# A nanobody against an archaeal cobalt chelatase

The target was a cobalt chelatase from Archaea, or possibly one domain of it.

Target sequence: MKDIDSLASMYVCDSCCCGNTEKGHKEVPVNKLKIAWKKEKLDKKVNLIISNCLGYCSLHNVTMLKNGSKKTWIGKLNSREHFEAVITWAHSVAEFGNKAKLPNILVPHLFLPSDI

Starting nanobody, 125 residues: QVQLVESGGGSVQAGGSLRLSCAASGNVDSLVEMGWFRQGPGKEREGVASIIKSNGLTYYTDSVKGRFTISQDNAKNTIYLQMNSLKPEDTAMYFCAGQRYYYDLEEEEEDVDYWGRGTQVTVSS

A model of the two together, with the target as the first chain:
Amino acid sequence: MKDIDSLASMYVCDSCCCGNTEKGHKEVPVNKLKIAWKKEKLDKKVNLIISNCLGYCSLHNVTMLKNGSKKTWIGKLNSREHFEAVITWAHSVAEFGNKAKLPNILVPHLFLPSDI
Amino acid sequence: QVQLVESGGGSVQAGGSLRLSCAASGNVDSLVEMGWFRQGPGKEREGVASIIKSNGLTYYTDSVKGRFTISQDNAKNTIYLQMNSLKPEDTAMYFCAGQRYYYDLEEEEEDVDYWGRGTQVTVSS
């Protein structure tokens, strides 16, 4: 029986200022993320939502996790290791739900939308 | 394996100021976030302010915004809480707290890995 009650959604920006190599931003590995979600069975617990724009263009490659009523924002994702850590983060959400841990490599990338 | 030592507590009249310090020692590189909790008479312990070591991002509970400022000196592995415009309701034992992980939910007491012994702040009217 599939778990149809997955509430968590991970939004990954791939357009607008995201993936904009003209501005020196890292390309967003959308296909690798989609493959990882399917291969690692994340799609039954955590939605992957590829978005054209999440706002906050000065922070370029932005990702936001919506988990229940909470939104957790990270920006300035500029390396393969950062995007691999997004996959690790999704696994933590899938396994631990509301006790998911943000991988420590991503902690410096946290921001509050109110401060932008 | 992290030790947290608070200092700077004491008694002050309403409207006064105090500065708390918390020095961390031991495996301090394991900490991603440090902060302050307080427990007033007959109350549950509550979060006051926190700071992320790597980027300086801060959080404040609503009742202290504009009056309290958290800061850090990473060379000394120390955080500070500058408390201005103190009110009698700020009277509490103030605890330094350290966390090895950032959790997606609001900070909770159970997410704290290391606690200091606390320092008393008493604000007389």
């Amino acid at each position: 029986m599939k778990d149809i009650d997955s509430l968590a959604s991970m939004y990954v920006c791939d357009s607008c200022c995201c993936g904009n190599t003209e501005k020196g931003h890292k390309e967003v590995p959308v296909n690798k993320l989609k493959i990882a979600w399917k291969k690692e069975k994340l799609d039954k617990k955590v939605n992957l939502i590829i978005s054209n724009c999440l706002g906050y263009c000065s922070l370029h490659n932005v990702t936001m996790l919506k988990n229940g009523s909470k939104k957790t924002w990270i920006g300035k994702l500029n390396s393969r290791e950062h995007f691999e850590a997004v996959i690790t983060w999704a696994h933590s959400v899938a396994e631990f739900g509301n006790k998911a841990k943000l991988p420590n490599i991503l902690v410096p990338h946290l921001f509050l939308p109110s401060d932008i | 394996q992290v030790q947290l030592v608070e200092s700077g507590g004491g008694s002050v009249q309403a409207g006064g100021s105090l500065r708390l310090s918390c020095a961390a020692s031991g495996n301090v590189d394991s900490l991603v976030e440090m902060g302050w909790f307080r427990q007033g008479p007959g109350k549950e312990r509550e979060g006051v302010a926190s700071i992320i070591k790597s980027n300086g991002l801060t959080y404040y509970t609503d009742s202290v915004k504009g009056r309290f400022t958290i800061s850090q000196d990473n060379a000394k592995n120390t955080i500070y809480l500058q408390m201005n415009s103190l009110k009698p309701e700020d009277t509490a034992m103030y605890f330094c707290a350290g966390q090895r992980y950032y959790y997606d939910l609001e900070e909770e007491e159970e997410d704290v890995d290391y606690w200091g012994r606390g320092t008393q702040v008493t604000v007389s009217s």

The site lay near the target's C-terminus. It included a loop from Asn98 to Leu102 bearing Lys99 and Lys101, a helical stretch with Asn104, Val107 and Pro108, a hydrophobic loop from Leu110 to Leu112, and Lys70 on a strand. The binder met it mainly through two of its three binding loops, CDR2 and CDR3. Numbering is sequential along each chain and follows no antibody scheme.

All structures and binding effects here came from computation and are not experimental results. Each step altered the running best, initially the starting nanobody, and was compared with it.

## CDR1, CDR2 and the CDR3 tyrosines

Step 1 put leucine in place of the binder's Val32, in CDR1, and predicted affinity fell. Valine had only grazed the target's Asn104 and Val107. A longer side chain might have reached further, but the variant could not be placed confidently on the target, so no new contacts were available to explain the loss.

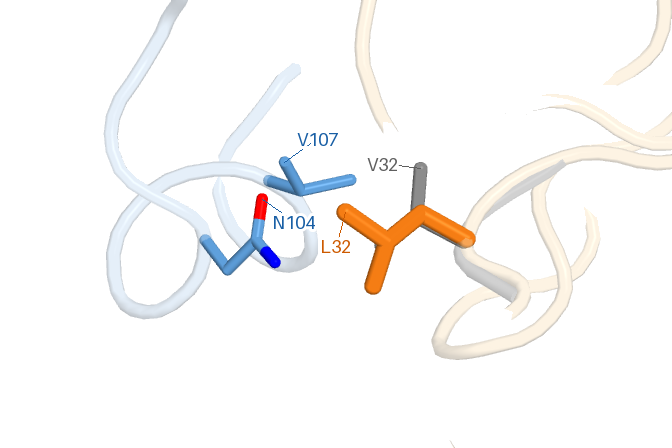
Leucine in place of Val32, overlaid on the earlier pose near the target's Asn104 and Val107, with the old side chain gray, the new one orange and target residues blue. Only one of the repeated predictions is pictured each time, with dashes for its possible hydrogen bonds; the description keeps to bonds found in a majority of the models.

In step 2, histidine in place of Val32 and serine in place of Tyr102 were predicted to impair binding. The binder's Tyr102, in CDR3, had packed against the target's Leu102 and Leu110 and made a backbone-to-backbone hydrogen bond with that Leu102. Serine offered little to cover these leucines, though with two changes and no reliable pose the cause remained uncertain.

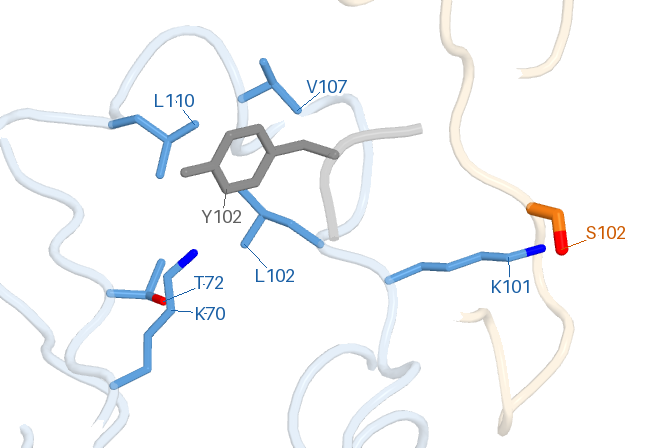
Serine in place of Tyr102, overlaid on the earlier pose near the target's Leu102, Val107 and Leu110.

Step 3 combined phenylalanine in place of Tyr101 with asparagine in place of Tyr102, and was expected to reduce affinity. The binder's Tyr101 had rested against the target's Lys101. Phenylalanine kept the ring, whereas asparagine was a small, polar substitute beside leucines. That made asparagine the likelier cause, but the modelled complex was too uncertain to tell.

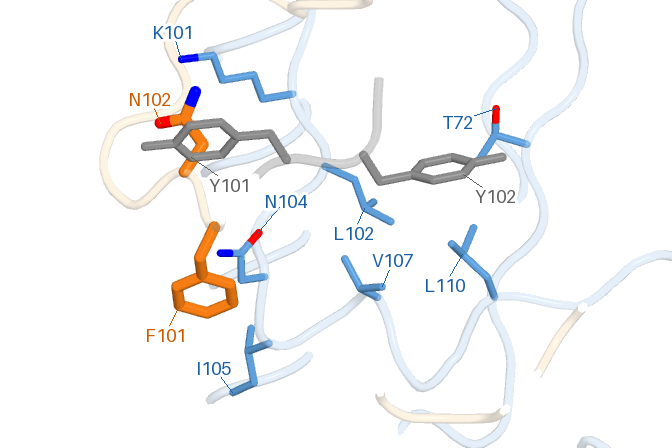
Phenylalanine in place of Tyr101 and asparagine in place of Tyr102, overlaid on the earlier pose near the target's Lys101, Leu102 and Leu110.

With phenylalanine in place of the binder's Leu57, in CDR2, predicted affinity fell in step 4. Leucine had packed against the target's Leu110 and Leu112. The ring was also hydrophobic but may have been too bulky; no dependable pose emerged to check this. The starting nanobody remained the running best.

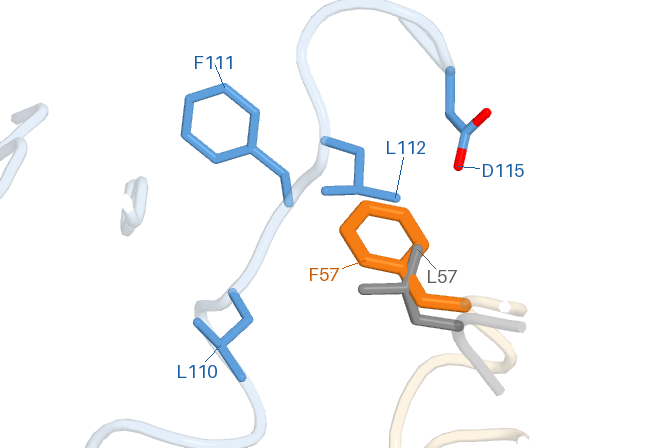
Phenylalanine in place of Leu57, near the target's Leu110, Phe111 and Leu112.

## CDR3 and the target's lysines

Step 5 put arginine in place of Glu108, in CDR3, and predicted affinity rose sharply. Glutamate had formed a salt bridge with the target's Lys99. Arginine instead hydrogen-bonded to the backbone of the target's Asn98, while bringing a positive charge close to Lys99, ordinarily a cost.

Other contacts shifted too. The binder's Tyr103 gained packing against the target's Ala100. The binder's Asp104 gave up its contacts with the target's Trp89 and traded a backbone hydrogen bond to Lys70 for packing and a salt bridge with that lysine. The gain may therefore have come from the loop settling differently, more than from arginine's own contacts. This variant became the running best.

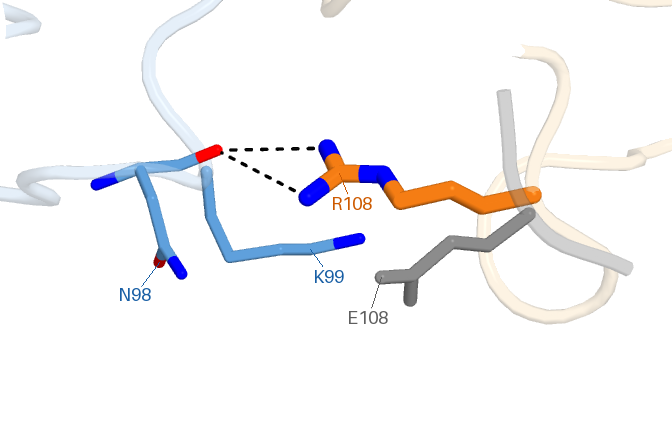
Arginine in place of Glu108, beside the target's Asn98 and Lys99.

Glutamine in place of Arg100 and leucine in place of Tyr103, in step 6, were predicted to impair binding severely. The binder's Arg100 had made a backbone hydrogen bond to the target's Asn104, and Tyr103 had lain along the target's Lys99, Ala100 and Lys101. Aromatic rings pack well on the hydrocarbon part of lysine, so losing one may have mattered, but no trustworthy pose was obtained.

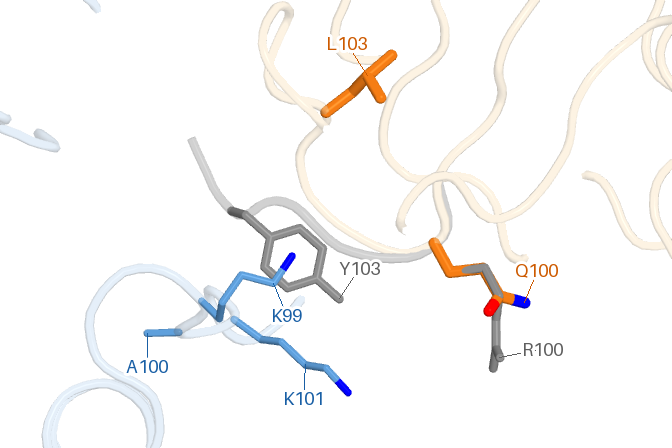
Leucine in place of Tyr103 and glutamine in place of Arg100, overlaid on the earlier pose near the target's Lys99, Ala100 and Lys101.

Step 7 paired phenylalanine in place of Tyr101 with isoleucine in place of Glu107, and was expected to enhance affinity. Phenylalanine packed against the target's Lys101 as tyrosine had, and neither residue at binder position 107 made steady contact. The binder's Leu57 newly reached the target's Phe111, but the contacts did not reveal which change helped. Both were carried forward.

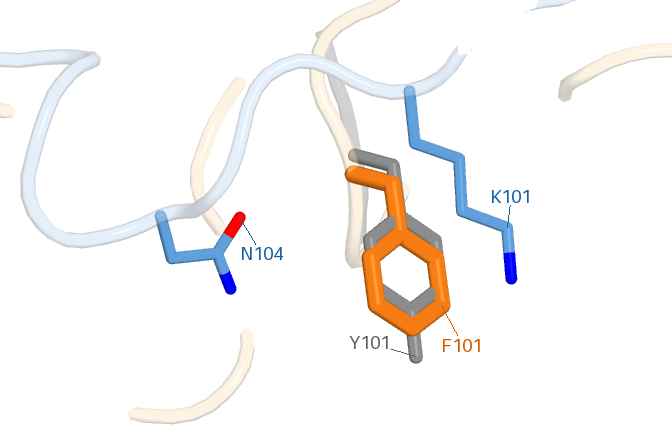
Phenylalanine in place of Tyr101, near the target's Lys101 and Asn104.

In step 8, proline in place of Ile52 and threonine in place of Phe101 brought a steep fall in predicted affinity. The binder's Ile52, in CDR2, had only brushed the target's Val107 and Leu110, while Phe101 had leaned on Lys101. Proline restricts the backbone and may have distorted CDR2, although the variant's uncertain placement left this unconfirmed.

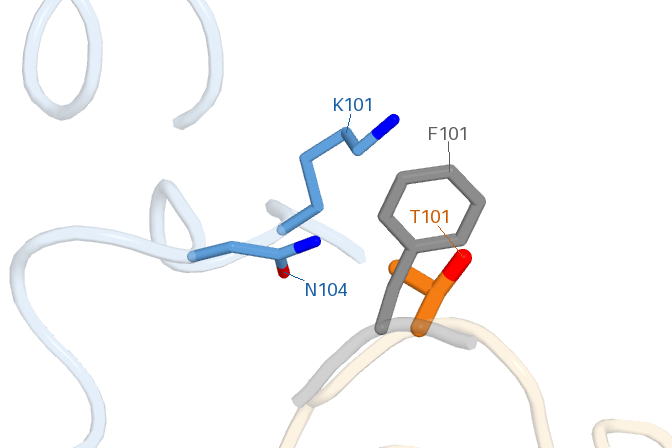
Threonine in place of Phe101, near the target's Lys101 and Asn104.

## The hydrophobic stretch from Val107 to Leu112

Step 9, with isoleucine in place of Leu57 and lysine in place of Tyr102, was expected to reduce affinity greatly. Isoleucine still packed against the target's Leu110, Phe111 and Leu112, and lysine retained tyrosine's backbone bond and packing partners. The binder's Asn55 lost a hydrogen bond to the target's Leu110 backbone, and Arg108 no longer sat close to Lys99. A charge among leucines was a plausible penalty, and the example showed that keeping the same neighbours need not preserve predicted affinity.

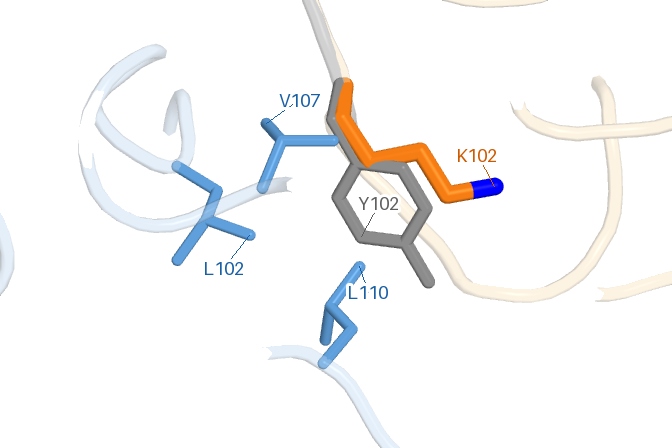
Lysine in place of Tyr102, beside the target's Leu102, Val107 and Leu110.

Threonine in place of Ser54 and tyrosine in place of Arg108 left predicted affinity about level in step 10. In CDR2, threonine packed on the target's Pro108 just as serine had. Tyrosine scarcely reached the target's Lys99, which gained a salt bridge with the binder's Asp111. Relieving the like-charge contact brought no evident net benefit, and neither change was kept.

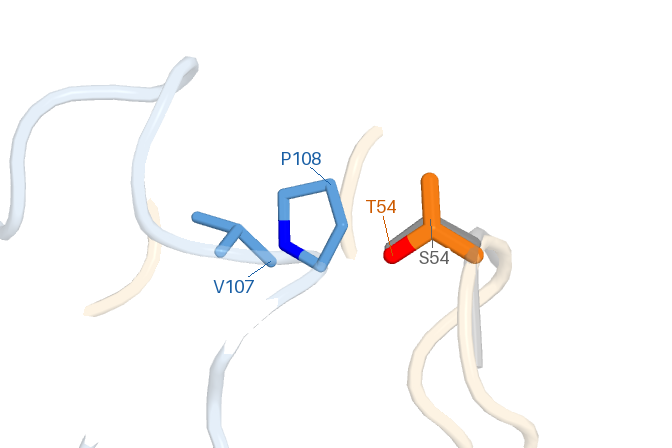
Threonine in place of Ser54, beside the target's Val107 and Pro108.

Step 11 put leucine in place of Tyr102 and tyrosine in place of Leu105, and was predicted to impair binding. The new leucine kept the old contacts and added the target's Val107. The binder's Leu105 had packed only on Leu112, whereas tyrosine also reached the target's Thr72, Leu110 and Phe111 and hydrogen-bonded to the backbones of Trp73 and Phe111. The binder's Asn55 gained contacts with Pro108 as well.

However, the binder's Arg100 lost its bond to the target's Asn104, and its Glu110 lost a salt bridge with Lys99. Those losses, or a poorer fit, may have outweighed the added contacts.

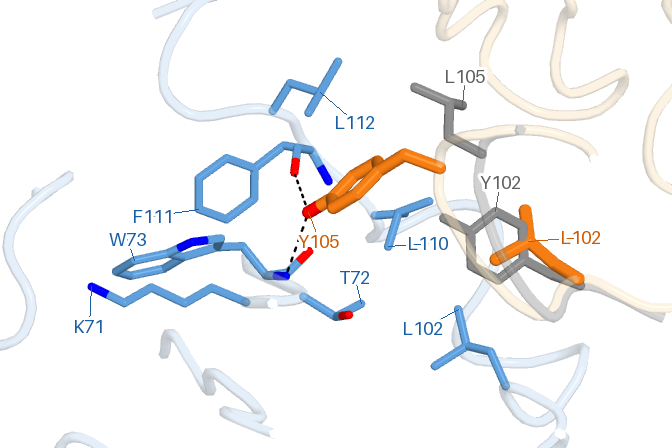
Leucine in place of Tyr102 and tyrosine in place of Leu105, near the target's Thr72, Trp73, Leu102 and Leu110 to Leu112.

## The loop around Lys99 and Lys101

Predicted affinity rose in step 12, with valine in place of Ile52 and serine in place of Phe101. Valine lightly touched the target's Val107 but no longer Leu110, and serine still packed against Lys101, so a ring was apparently unnecessary there. The binder's Tyr102 gained contact with Val107, and Arg108 with Lys99. Smaller side chains may have let their neighbours settle closer. The pair entered the running best together.

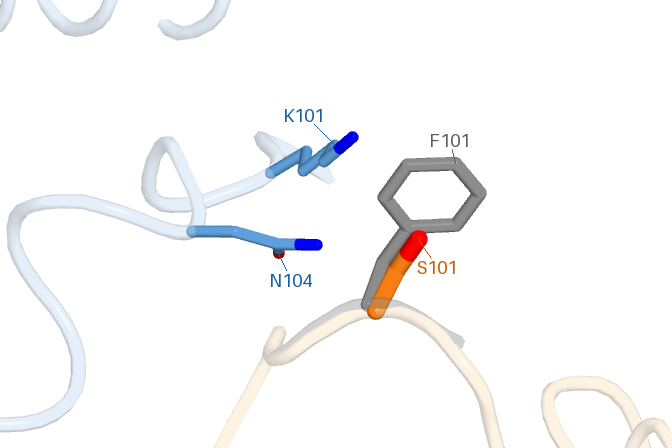
Serine in place of Phe101, near the target's Lys101 and Asn104.

Step 13 introduced asparagine in place of Ser101 and tryptophan in place of Tyr103, and was predicted to impair binding substantially. Asparagine added a hydrogen bond to the target's Lys101. Tyr103 by then packed on Ala100 and Lys101, and tryptophan extended this to Lys99. The binder's Val32 gained packing on Val107, while Leu57 lost Phe111. These contacts did not account for so large a drop.

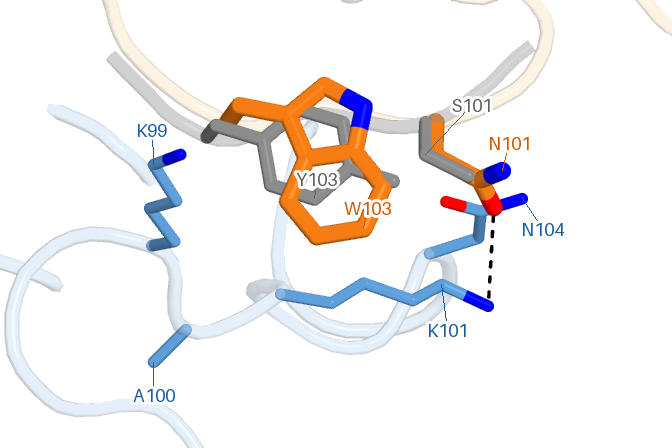
Asparagine in place of Ser101 and tryptophan in place of Tyr103, near the target's Lys99, Ala100 and Lys101.

Phenylalanine in place of Arg108, in step 14, made little difference to predicted affinity and was not adopted. Arginine had packed against the target's Lys99 despite their like charges, while the ring hardly met it. The lost packing and the relieved repulsion may have cancelled, or both may have been minor.

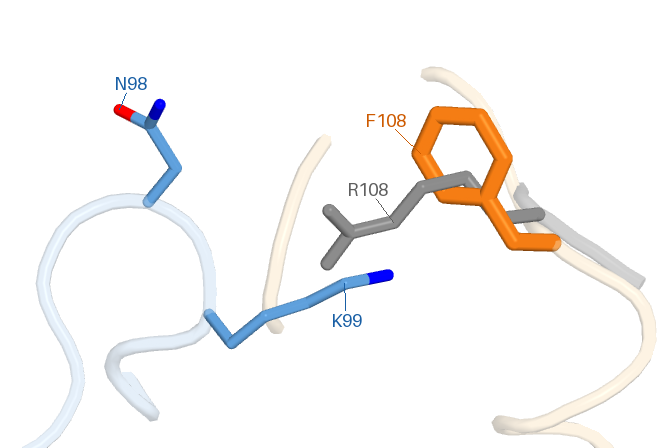
Phenylalanine in place of Arg108, near the target's Asn98 and Lys99.

In step 15, serine in place of Tyr102 and valine in place of Glu110 were expected to reduce affinity markedly. The binder's Glu110 had only skimmed the target's Lys99, whereas Tyr102 had covered Leu102, Val107 and Leu110. As in step 2, the pose was unreliable, and the loss of the tyrosine was the more plausible cause.

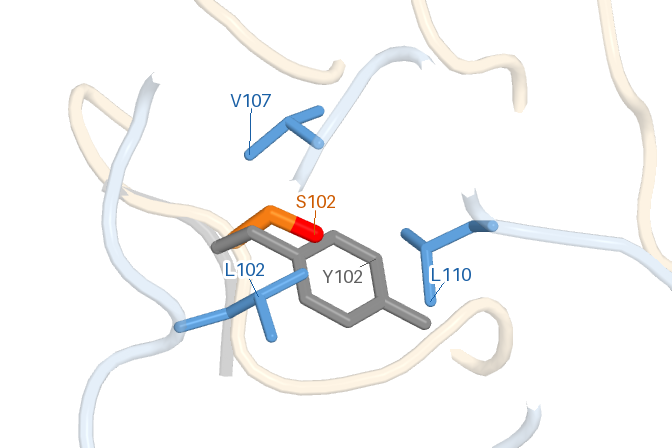
Serine in place of Tyr102, near the target's Leu102, Val107 and Leu110.

Step 16 restored glutamate in place of Arg108, and predicted affinity was essentially unchanged. Glutamate made only glancing contact with the target's Lys99 and did not recover its original salt bridge. The large gain of step 5 thus seemed to depend on the surrounding sequence, which had since changed. Arginine stayed in the running best.

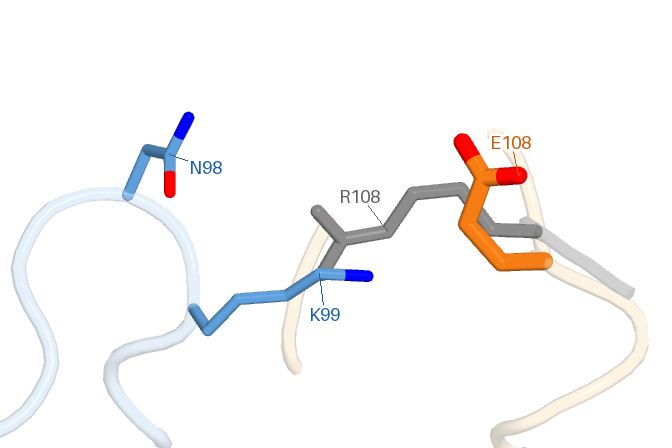
Glutamate in place of Arg108, near the target's Asn98 and Lys99.

With valine in place of Thr58 and tryptophan in place of Tyr103, predicted affinity fell steeply in step 17. The binder's Thr58, in CDR2, had brushed the target's Leu112, and valine made no steady contact. Tryptophan again added Lys99 to tyrosine's partners, while Arg108 lost its packing there. Two large losses sharing tryptophan suggested that it fitted poorly, though it was never tried alone.

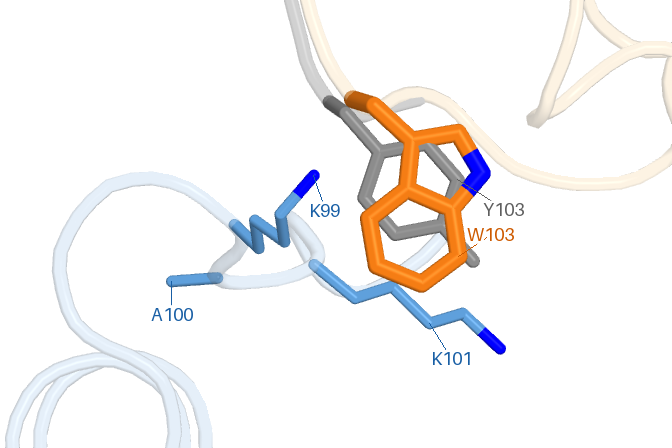
Tryptophan in place of Tyr103, beside the target's Lys99, Ala100 and Lys101.

Step 18 combined threonine in place of Val32 with phenylalanine in place of Tyr103, and was predicted to impair binding strongly. Threonine, like valine, just reached the target's Asn104. Phenylalanine kept tyrosine's packing and added Lys99, but the binder's Arg100 lost its bond to Asn104. Tyrosine's hydroxyl may have mattered, although no contact showed how, and threonine could have contributed.

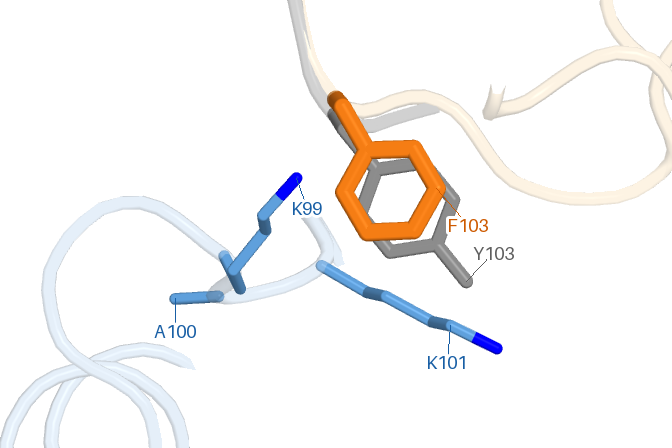
Phenylalanine in place of Tyr103, beside the target's Lys99, Ala100 and Lys101.

## The whole interface

The best design overall came from step 12. It carried valine in place of Ile52, serine in place of Tyr101, isoleucine in place of Glu107 and arginine in place of Glu108. Its predicted affinity was far above that of the start, and its interface was modelled with confidence.

Final sequence: QVQLVESGGGSVQAGGSLRLSCAASGNVDSLVEMGWFRQGPGKEREGVASIVKSNGLTYYTDSVKGRFTISQDNAKNTIYLQMNSLKPEDTAMYFCAGQRSYYDLEIREEDVDYWGRGTQVTVSS

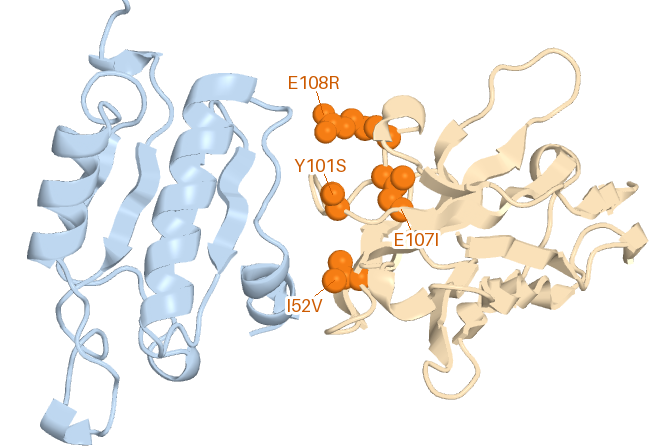
The whole final complex, with the target pale blue, the binder pale orange and side chains that differ from the start as orange spheres.

The predictions favored a CDR3 held along the target's loop by backbone hydrogen bonds, from the binder's Tyr102 to Leu102 and from its Arg100 to Asn104. They favored tyrosine at binder position 102, covering the target's Leu102, Val107 and Leu110, and at 103, against Ala100 and Lys101. Every variant that replaced either had lower predicted affinity, though always alongside a second change. Beside them, the binder's Asp104 supplied a negative charge for the target's Lys70, and its Leu105 packed on Leu112.

In CDR2, the favored arrangement had a small residue at 54 against the target's Pro108, Asn55 hydrogen-bonding to the backbones of Val107 and Leu110, and leucine at 57 against Leu110, Phe111 and Leu112. Binder position 101 accepted either a ring or serine, and 108 ultimately tolerated positive, negative and aromatic side chains.

The predictions argued against leucine at binder position 32 and phenylalanine at 57, each tried alone. More tentatively, they argued against proline at 52, small polar or charged residues at 102, and even other aromatics at 103. Above all, they favored preserving the fit of the two tyrosines over simply adding contacts.